Mutations in a minibinder designed against streptococcal TlpA

A tryptophan directly preceding a pair of closely spaced cysteines marks the binding site on the target, a TlpA family protein disulfide reductase from Streptococcus. All structures and binding outcomes below were computed, and none was measured.

Target sequence: MSQQKTEKTEKSHEQHAQSDSNDNGLQSVVEGQKAPELKLKDKDGKDVSLADYAGKKIYLNFWASWCEPCKDEMPHLEKVYQKYKNDPNYAFLSVVAPNDAKYGNTSSTDSSEQKILETAKAAGITYPVLYDQNNGALNSYSLRAFPSHVFINSDGTVNKVFAGELNQETLEAGLKALK

Starting binder, 73 residues: GVYSFDPTEEERKEILRNAEEILRLLEEGKITPKEVKEEYPEIYGYMGALLYFSDDEELKELIKRLIELVEKQ

Predicted structure:
Amino acid sequence: MSQQKTEKTEKSHEQHAQSDSNDNGLQSVVEGQKAPELKLKDKDGKDVSLADYAGKKIYLNFWASWCEPCKDEMPHLEKVYQKYKNDPNYAFLSVVAPNDAKYGNTSSTDSSEQKILETAKAAGITYPVLYDQNNGALNSYSLRAFPSHVFINSDGTVNKVFAGELNQETLEAGLKALK
Amino acid sequence: GVYSFDPTEEERKEILRNAEEILRLLEEGKITPKEVKEEYPEIYGYMGALLYFSDDEELKELIKRLIELVEKQ
Repeated sequence: MSQQKTEKTEKSHEQHAQSDSNDNGLQSVVEGQKAPELKLKDKDGKDVSLADYAGKKIYLNFWASWCEPCKDEMPHLEKVYQKYKNDPNYAFLSVVAPNDAKYGNTSSTDSSEQKILETAKAAGITYPVLYDQNNGALNSYSLRAFPSHVFINSDGTVNKVFAGELNQETLEAGLKALK
Repeated sequence: GVYSFDPTEEERKEILRNAEEILRLLEEGKITPKEVKEEYPEIYGYMGALLYFSDDEELKELIKRLIELVEKQ
């Protein structure tokens, strides 16, 4: 069994091909399994966890302010957010890793919180921008690309992981498929 | 568009060329650490993500040297 070959599907819309793997035991975000917990901060410094959204269908967008494809999709994400922002069954969230010392994101080459917020404002997004701490989300979710998209069912299980730029139609289909 | 943390061989070669060029400019004093972040924010950001997420240790060694020079001062 080739452990390194299990990553050949890393750009798939579905992580379908890893079923009989005897990998070195590293797992974080796997379709059909419980989503890893998140311990984040919002822009006001308030603690936010994934558990705060228990029972909701959850969309997570992982991005970085230097990431041009991340920014290119933002108008589409915003348009979908506007449709779902008042639906109590959904949570539509994004995650970044500011490099300010207070967040402890020692592996981040993103910008300060202030510059990240300026980028978000310039892009016109209004959905929540949440801040990773101590590299926690990056470690737990084992991202393979930016942008990354994680769709979580209301029971907390991962429905789908998507890497790369989305359009409005694909994002809406992902949301509608959530249970 | 996507910034993959598992680049193809061709993408890997391009990343290495960019890293080597920036390193040479830094070592020759033709660009400052601040200028790397301001003039090449997308390339620098992606290299940082590769250093963290990629399993390619050879690629990561060159990137690590670049980032250490930029962050050292």

The binder met the target's W66 and neighboring loops through its N-terminal segment and second helix. Each variant was built on, and compared with, the best design so far, termed the incumbent. Mutated residues always belong to the binder and their contact partners to the target.

1. D6V/Y44H altered a loop aspartate salt-bridged to R144 and a second-helix tyrosine resting against T109. The variant probably bound the target far less tightly, and it could not be placed reliably. Valine cannot pair with arginine and histidine offers less packing surface than tyrosine, so either could have contributed.

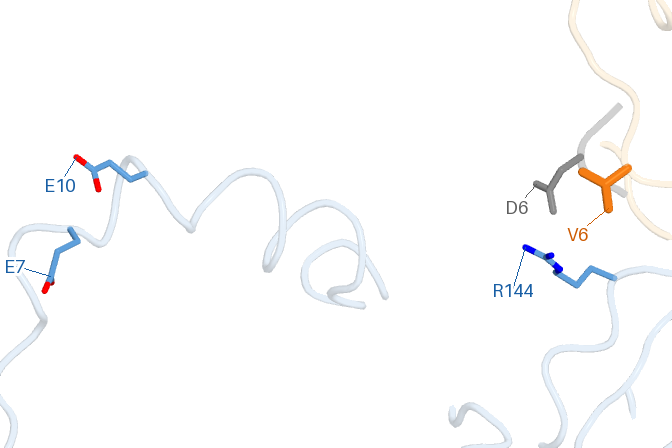
D6V near target R144, with the old side chain in gray, the new one in orange and target residues in blue. In every panel, a dashed line is a polar contact in that particular model; the text goes by what most predictions agree on, which may be fewer bonds.

2. F53W enlarged a second-helix residue that lay against L138 and L143 and hydrogen-bonded through its backbone to R144. The prediction placed it far below the incumbent. No dependable binding mode emerged, perhaps because the indole was too bulky for the space beside the leucines.

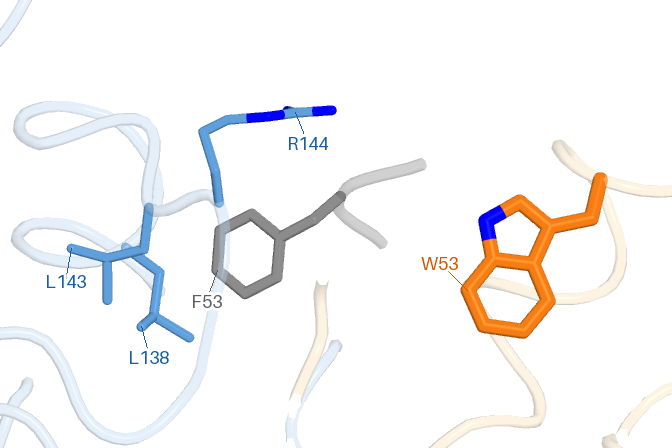
F53W with target L138, L143 and R144.

3. D6V alone replaced the aspartate paired with R144. Its computed effect was to weaken binding, though less severely than D6V/Y44H. The valine only grazed R144, and the binder's F53 and D55 also lost their bonds to that arginine. The aspartate may therefore have held R144 in position for its other partners.

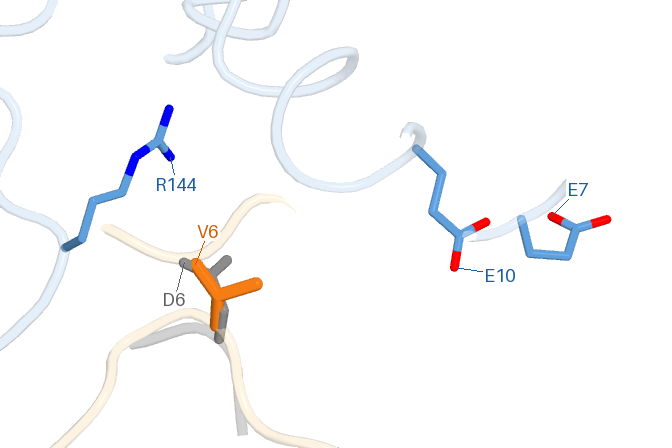
D6V with target R144.

4. P41E/I43E changed a second-helix proline that brushed W66 and a nearby isoleucine with no persistent target contact. The modelled outcome was an improvement, and the variant became the incumbent. E41 lay against W66 and formed a salt bridge with K115, while E43 remained clear of the target. Glutamate's methylenes can cover an aromatic ring while its carboxylate reaches a lysine, a plausible explanation, although neither mutation was tested alone.

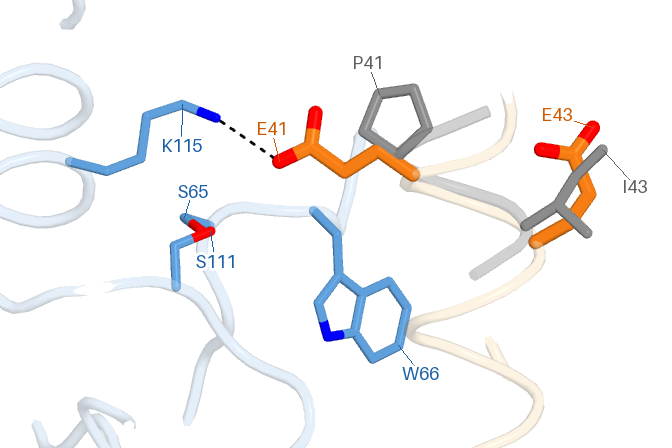
P41E/I43E with target W66, S111 and K115.

5. D55Y replaced a loop aspartate that, in the new incumbent, touched R144 only lightly. The prediction indicated a large loss in affinity and gave no credible complex. So faint a contact did not explain this, though removing negative charge and adding bulk near the arginine may both have mattered.

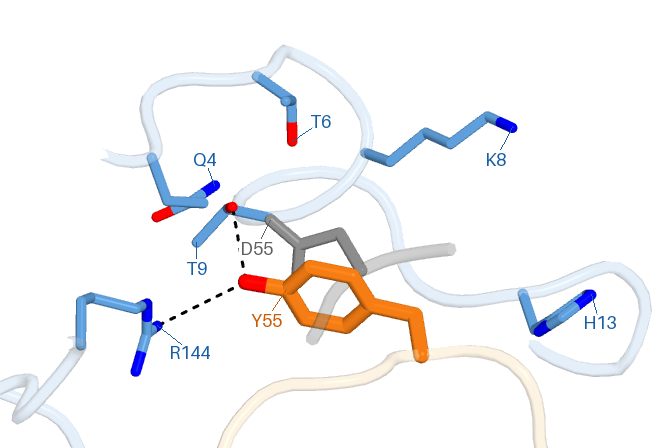
D55Y near target R144.

6. S4V/G45W changed a loop serine skirting R144 and A145, and a second-helix glycine whose backbone hydrogen-bonded to T109. The pair probably left the binder attached far more weakly, and its position was unresolved. Tryptophan may have found no room where glycine had let the helix approach closely, but the valine's share was unknown.

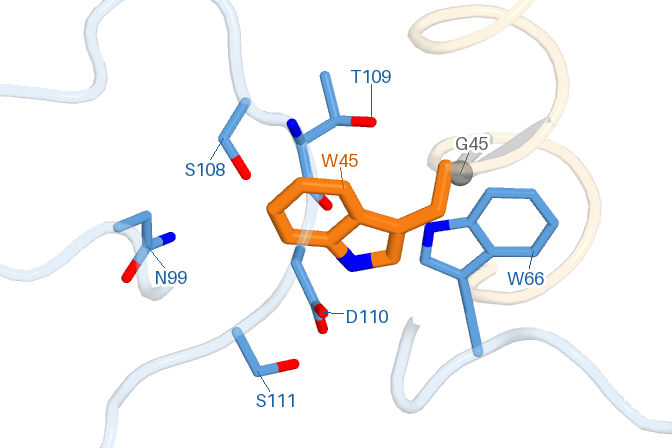
G45W with target W66, S108, T109 and D110.

7. F5Y/E42L altered a loop phenylalanine that lay along L143 through F146, bonded backbone to backbone with R144, and a second-helix glutamate that contacted W66 and hydrogen-bonded to the E68 backbone. Modelling put the variant well below the incumbent, without a trustworthy placement. The added hydroxyl may have suited a snug, largely nonpolar site poorly, and leucine could not supply the glutamate's hydrogen bond.

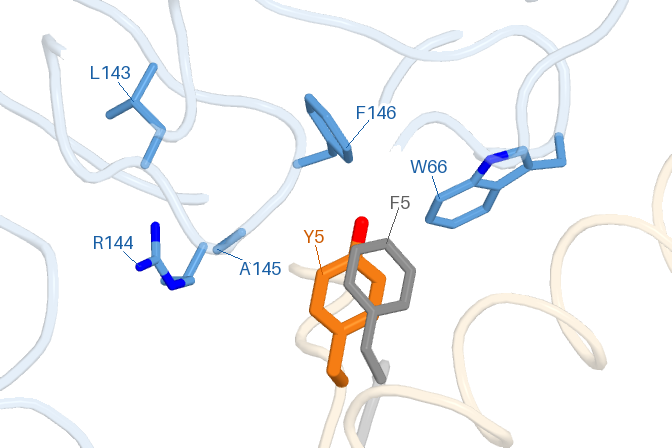
F5Y with target W66, L143, R144, A145 and F146.

8. K34E reversed a charge in the second helix, at a position without lasting target contact. It was predicted to leave binding about as it was, and it was not retained. The glutamate likewise stayed off the interface, which probably accounted for the indifference.

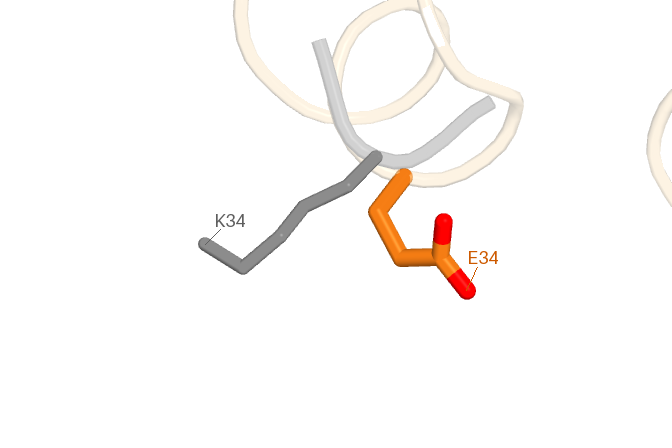
K34E, with no target residue near enough to be drawn.

9. E42A/Y46L shortened two second-helix side chains resting on W66, the first also bonded to the E68 backbone. The computed outcome was a large loss. Both replacements scarcely reached W66, and the binder shifted, losing the packing of its A49 on W66 and F53 on L143, along with the hydrogen bond from its Y52 to N139. Its E41 gained a salt bridge to K71 but approached the like-charged E68. Uncovering the tryptophan probably unseated the helix.

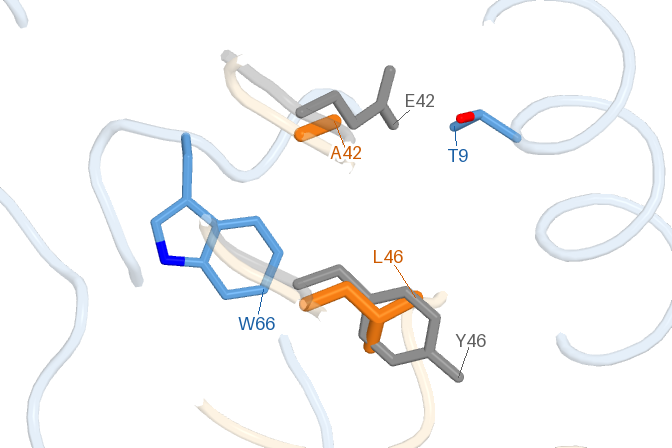
E42A/Y46L with target W66.

10. Y46S by itself exchanged the tyrosine lying against W66 for a small polar residue. Affinity was expected to fall sharply, and no convincing complex was obtained. Serine could hardly replace an aromatic face, suggesting that ring contact with W66 was important in its own right.

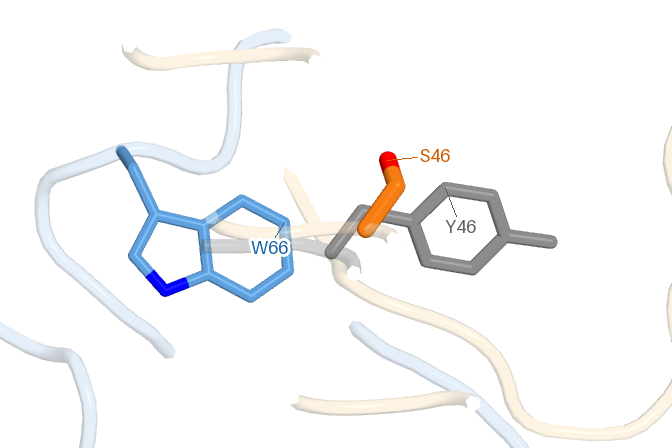
Y46S with target W66.

11. E42F/F53D replaced the glutamate adjoining W66 and the E68 backbone, and the phenylalanine then contacting L138, S142, L143 and R144. The variant probably bound much less tightly, and its orientation remained uncertain. A carboxylate among leucines would be costly to bury, while phenylalanine at position 42 could not keep the hydrogen bond. Their separate effects were not resolved.

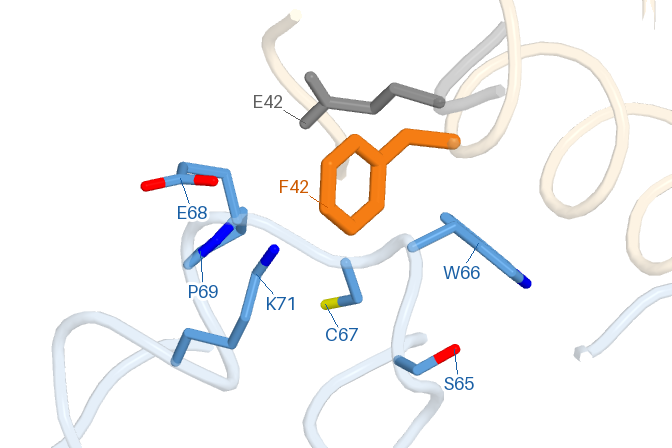
E42F with target W66, C67, E68 and P69.

12. Y52K replaced a second-helix tyrosine that packed against S107 and L138 and hydrogen-bonded to N139. The prediction ranked it above the incumbent, which it succeeded, with P41E/I43E carried forward. The lysine kept a hydrogen bond to N139 and lay against N135, and the binder shifted so that I67, in its third helix, met the target's S108. A flexible polar side chain may have suited the asparagines better than a rigid ring.

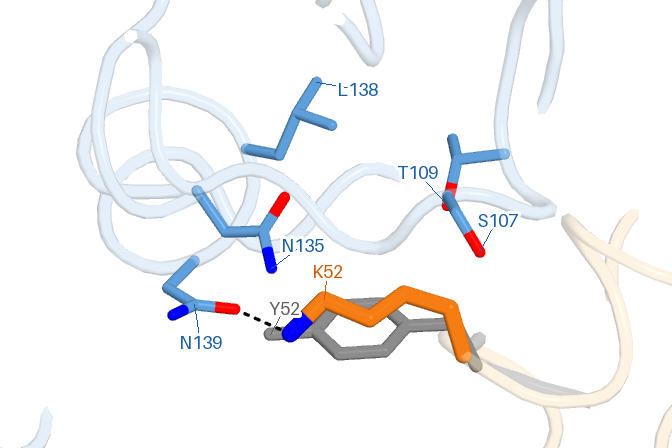
Y52K with target S107, N135, L138 and N139.

13. G1Q/E42Y changed the terminal glycine, hydrogen-bonded through its backbone to E165, and the glutamate that contacted W66 and bonded to the E68 backbone despite their like charges. The modelled effect was to weaken binding greatly. Q1 retained only the backbone-to-backbone link with E165 and touched P69, while Y42 packed on W66 and E68 without a hydrogen bond. The binder moved, and its F53 left L143. Added packing and relief of charge repulsion apparently did not offset the lost polar contacts.

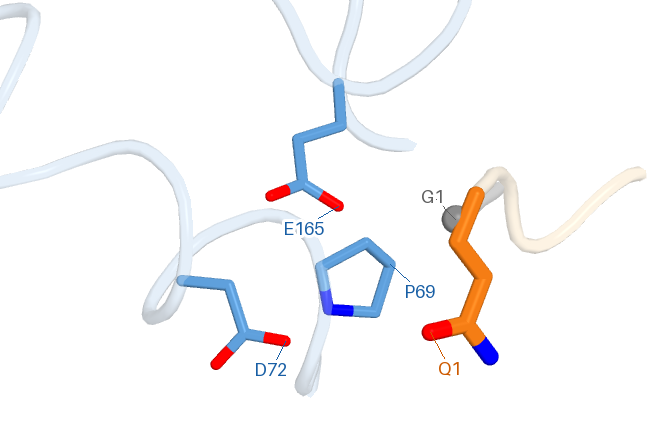
G1Q with target P69, D72 and E165.

14. F5Y/F53Y added hydroxyls to the phenylalanine lying along L143 through F146 and to the one resting on L138 and L143. The predicted result was a large loss of engagement. Both kept their backbone bonds to R144, but Y5 now packed only against that arginine, and Y53 left the leucines for T109 and a hydrogen bond to the S107 backbone. In the displaced binder, E42 lost W66 and I67 lost S108. The nonpolar patch seemed to disfavor hydroxyls, although neither mutation was isolated.

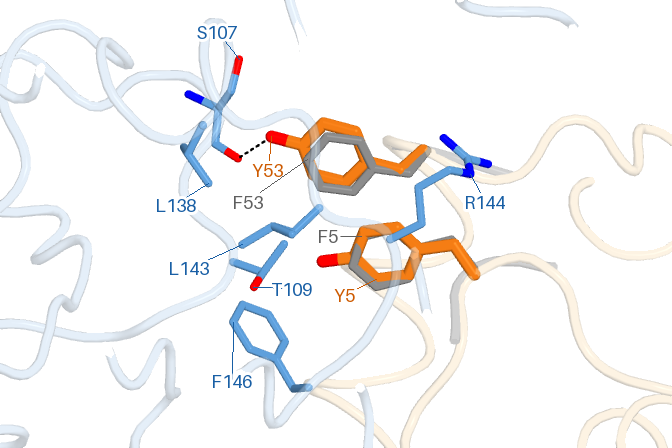
F5Y/F53Y with target S107, T109, L138, L143, R144 and F146.

15. E41Q neutralized the glutamate that lay against W66 and paired with K115. This probably cost affinity. Glutamine preserved the W66 contact but hydrogen-bonded to S111 in place of the salt bridge. The binder shifted, gaining contacts with T109 and S142 while losing the E68 backbone bond and the packing on S108. Because the two side chains are similar in size, the result pointed to the value of the charge.

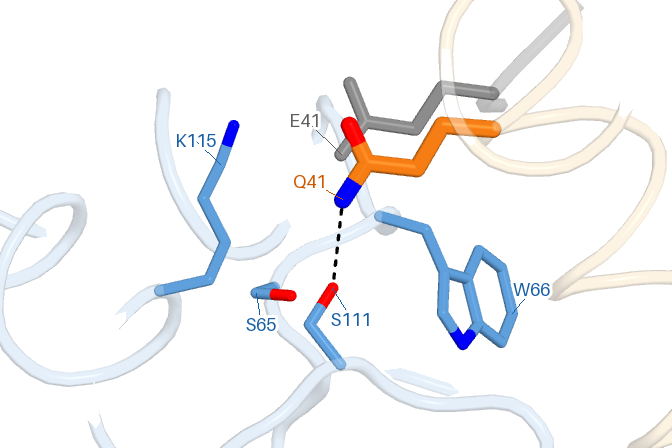
E41Q with target W66, S111 and K115.

16. G45M placed a long side chain where glycine now only skimmed W66, S108 and T109. The computed ranking fell far below the incumbent. Methionine reached W66 and D110, but the binder moved, its E41 and A49 losing W66 and its F53 losing L143. The side chain probably wedged the helix away, a reading also consistent with S4V/G45W.

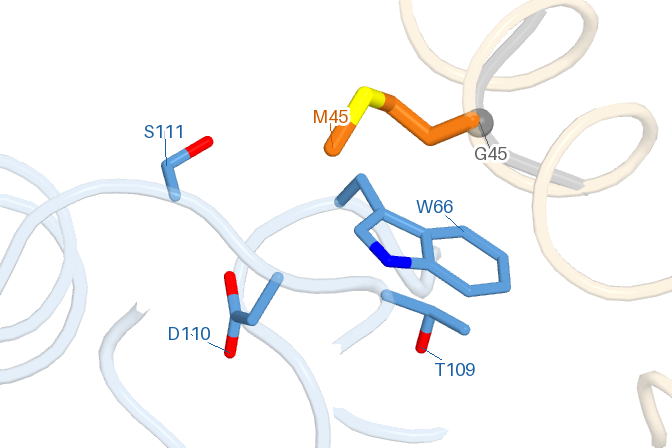
G45M with target W66, T109, D110 and S111.

17. V2P/D6S altered an N-terminal valine resting on G164 and the aspartate paired with R144. Binding was predicted to weaken greatly. P2 lay against P69 instead, and S6 made no sustained contact. As the binder shifted, its G1 lost its bonds to E165 and its E42 left W66, although its K52 reached S107. Proline may have distorted the extended segment, compounding the loss of the salt bridge.

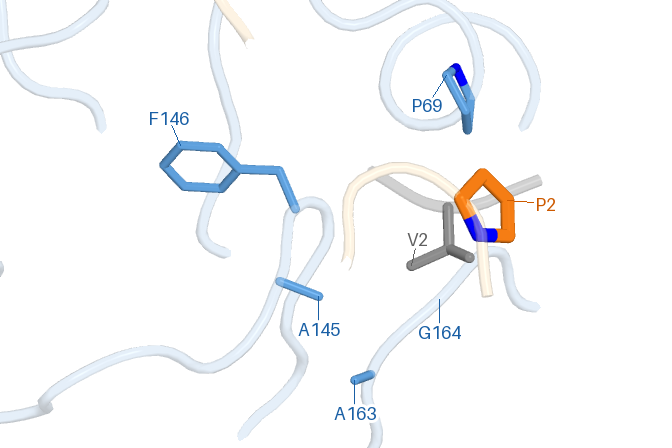
V2P with target P69, A145, F146, A163 and G164.

The best design carried P41E/I43E/Y52K. It was predicted to bind far better than the starting design, with a confidently modelled interface.

Final binder: GVYSFDPTEEERKEILRNAEEILRLLEEGKITPKEVKEEYEEEYGYMGALLKFSDDEELKELIKRLIELVEKQ

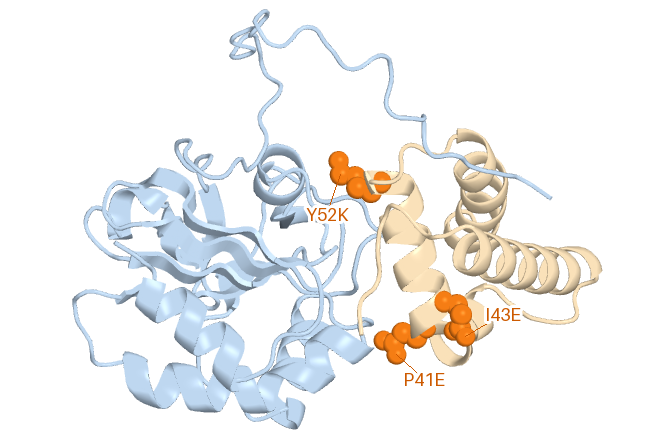
The final complex, with the target in pale blue, the binder in pale orange and side chains differing from the start as orange spheres.

Overall, the predictions favored a binder that surrounded the target's W66 with Y3, E41, E42, Y46 and A49, keeping an aromatic ring at position 46 and glycine at 45. An extended N-terminal segment made backbone bonds to the target's E165, F146 and R144, while phenylalanines at binder positions 5 and 53 covered the nonpolar patch around the target's L143. At the rim, the models preferred glutamate at 41 for the target's K115, aspartates at 6 and 55 near its R144, and lysine over tyrosine at 52 for its N135 and N139. Glutamate at 42 also appeared useful, though it was only ever changed alongside another residue. The predictions argued against bulk at 45, a small residue at 46, larger or more polar replacements for the phenylalanines, and removal of the acidic groups facing K115 and R144.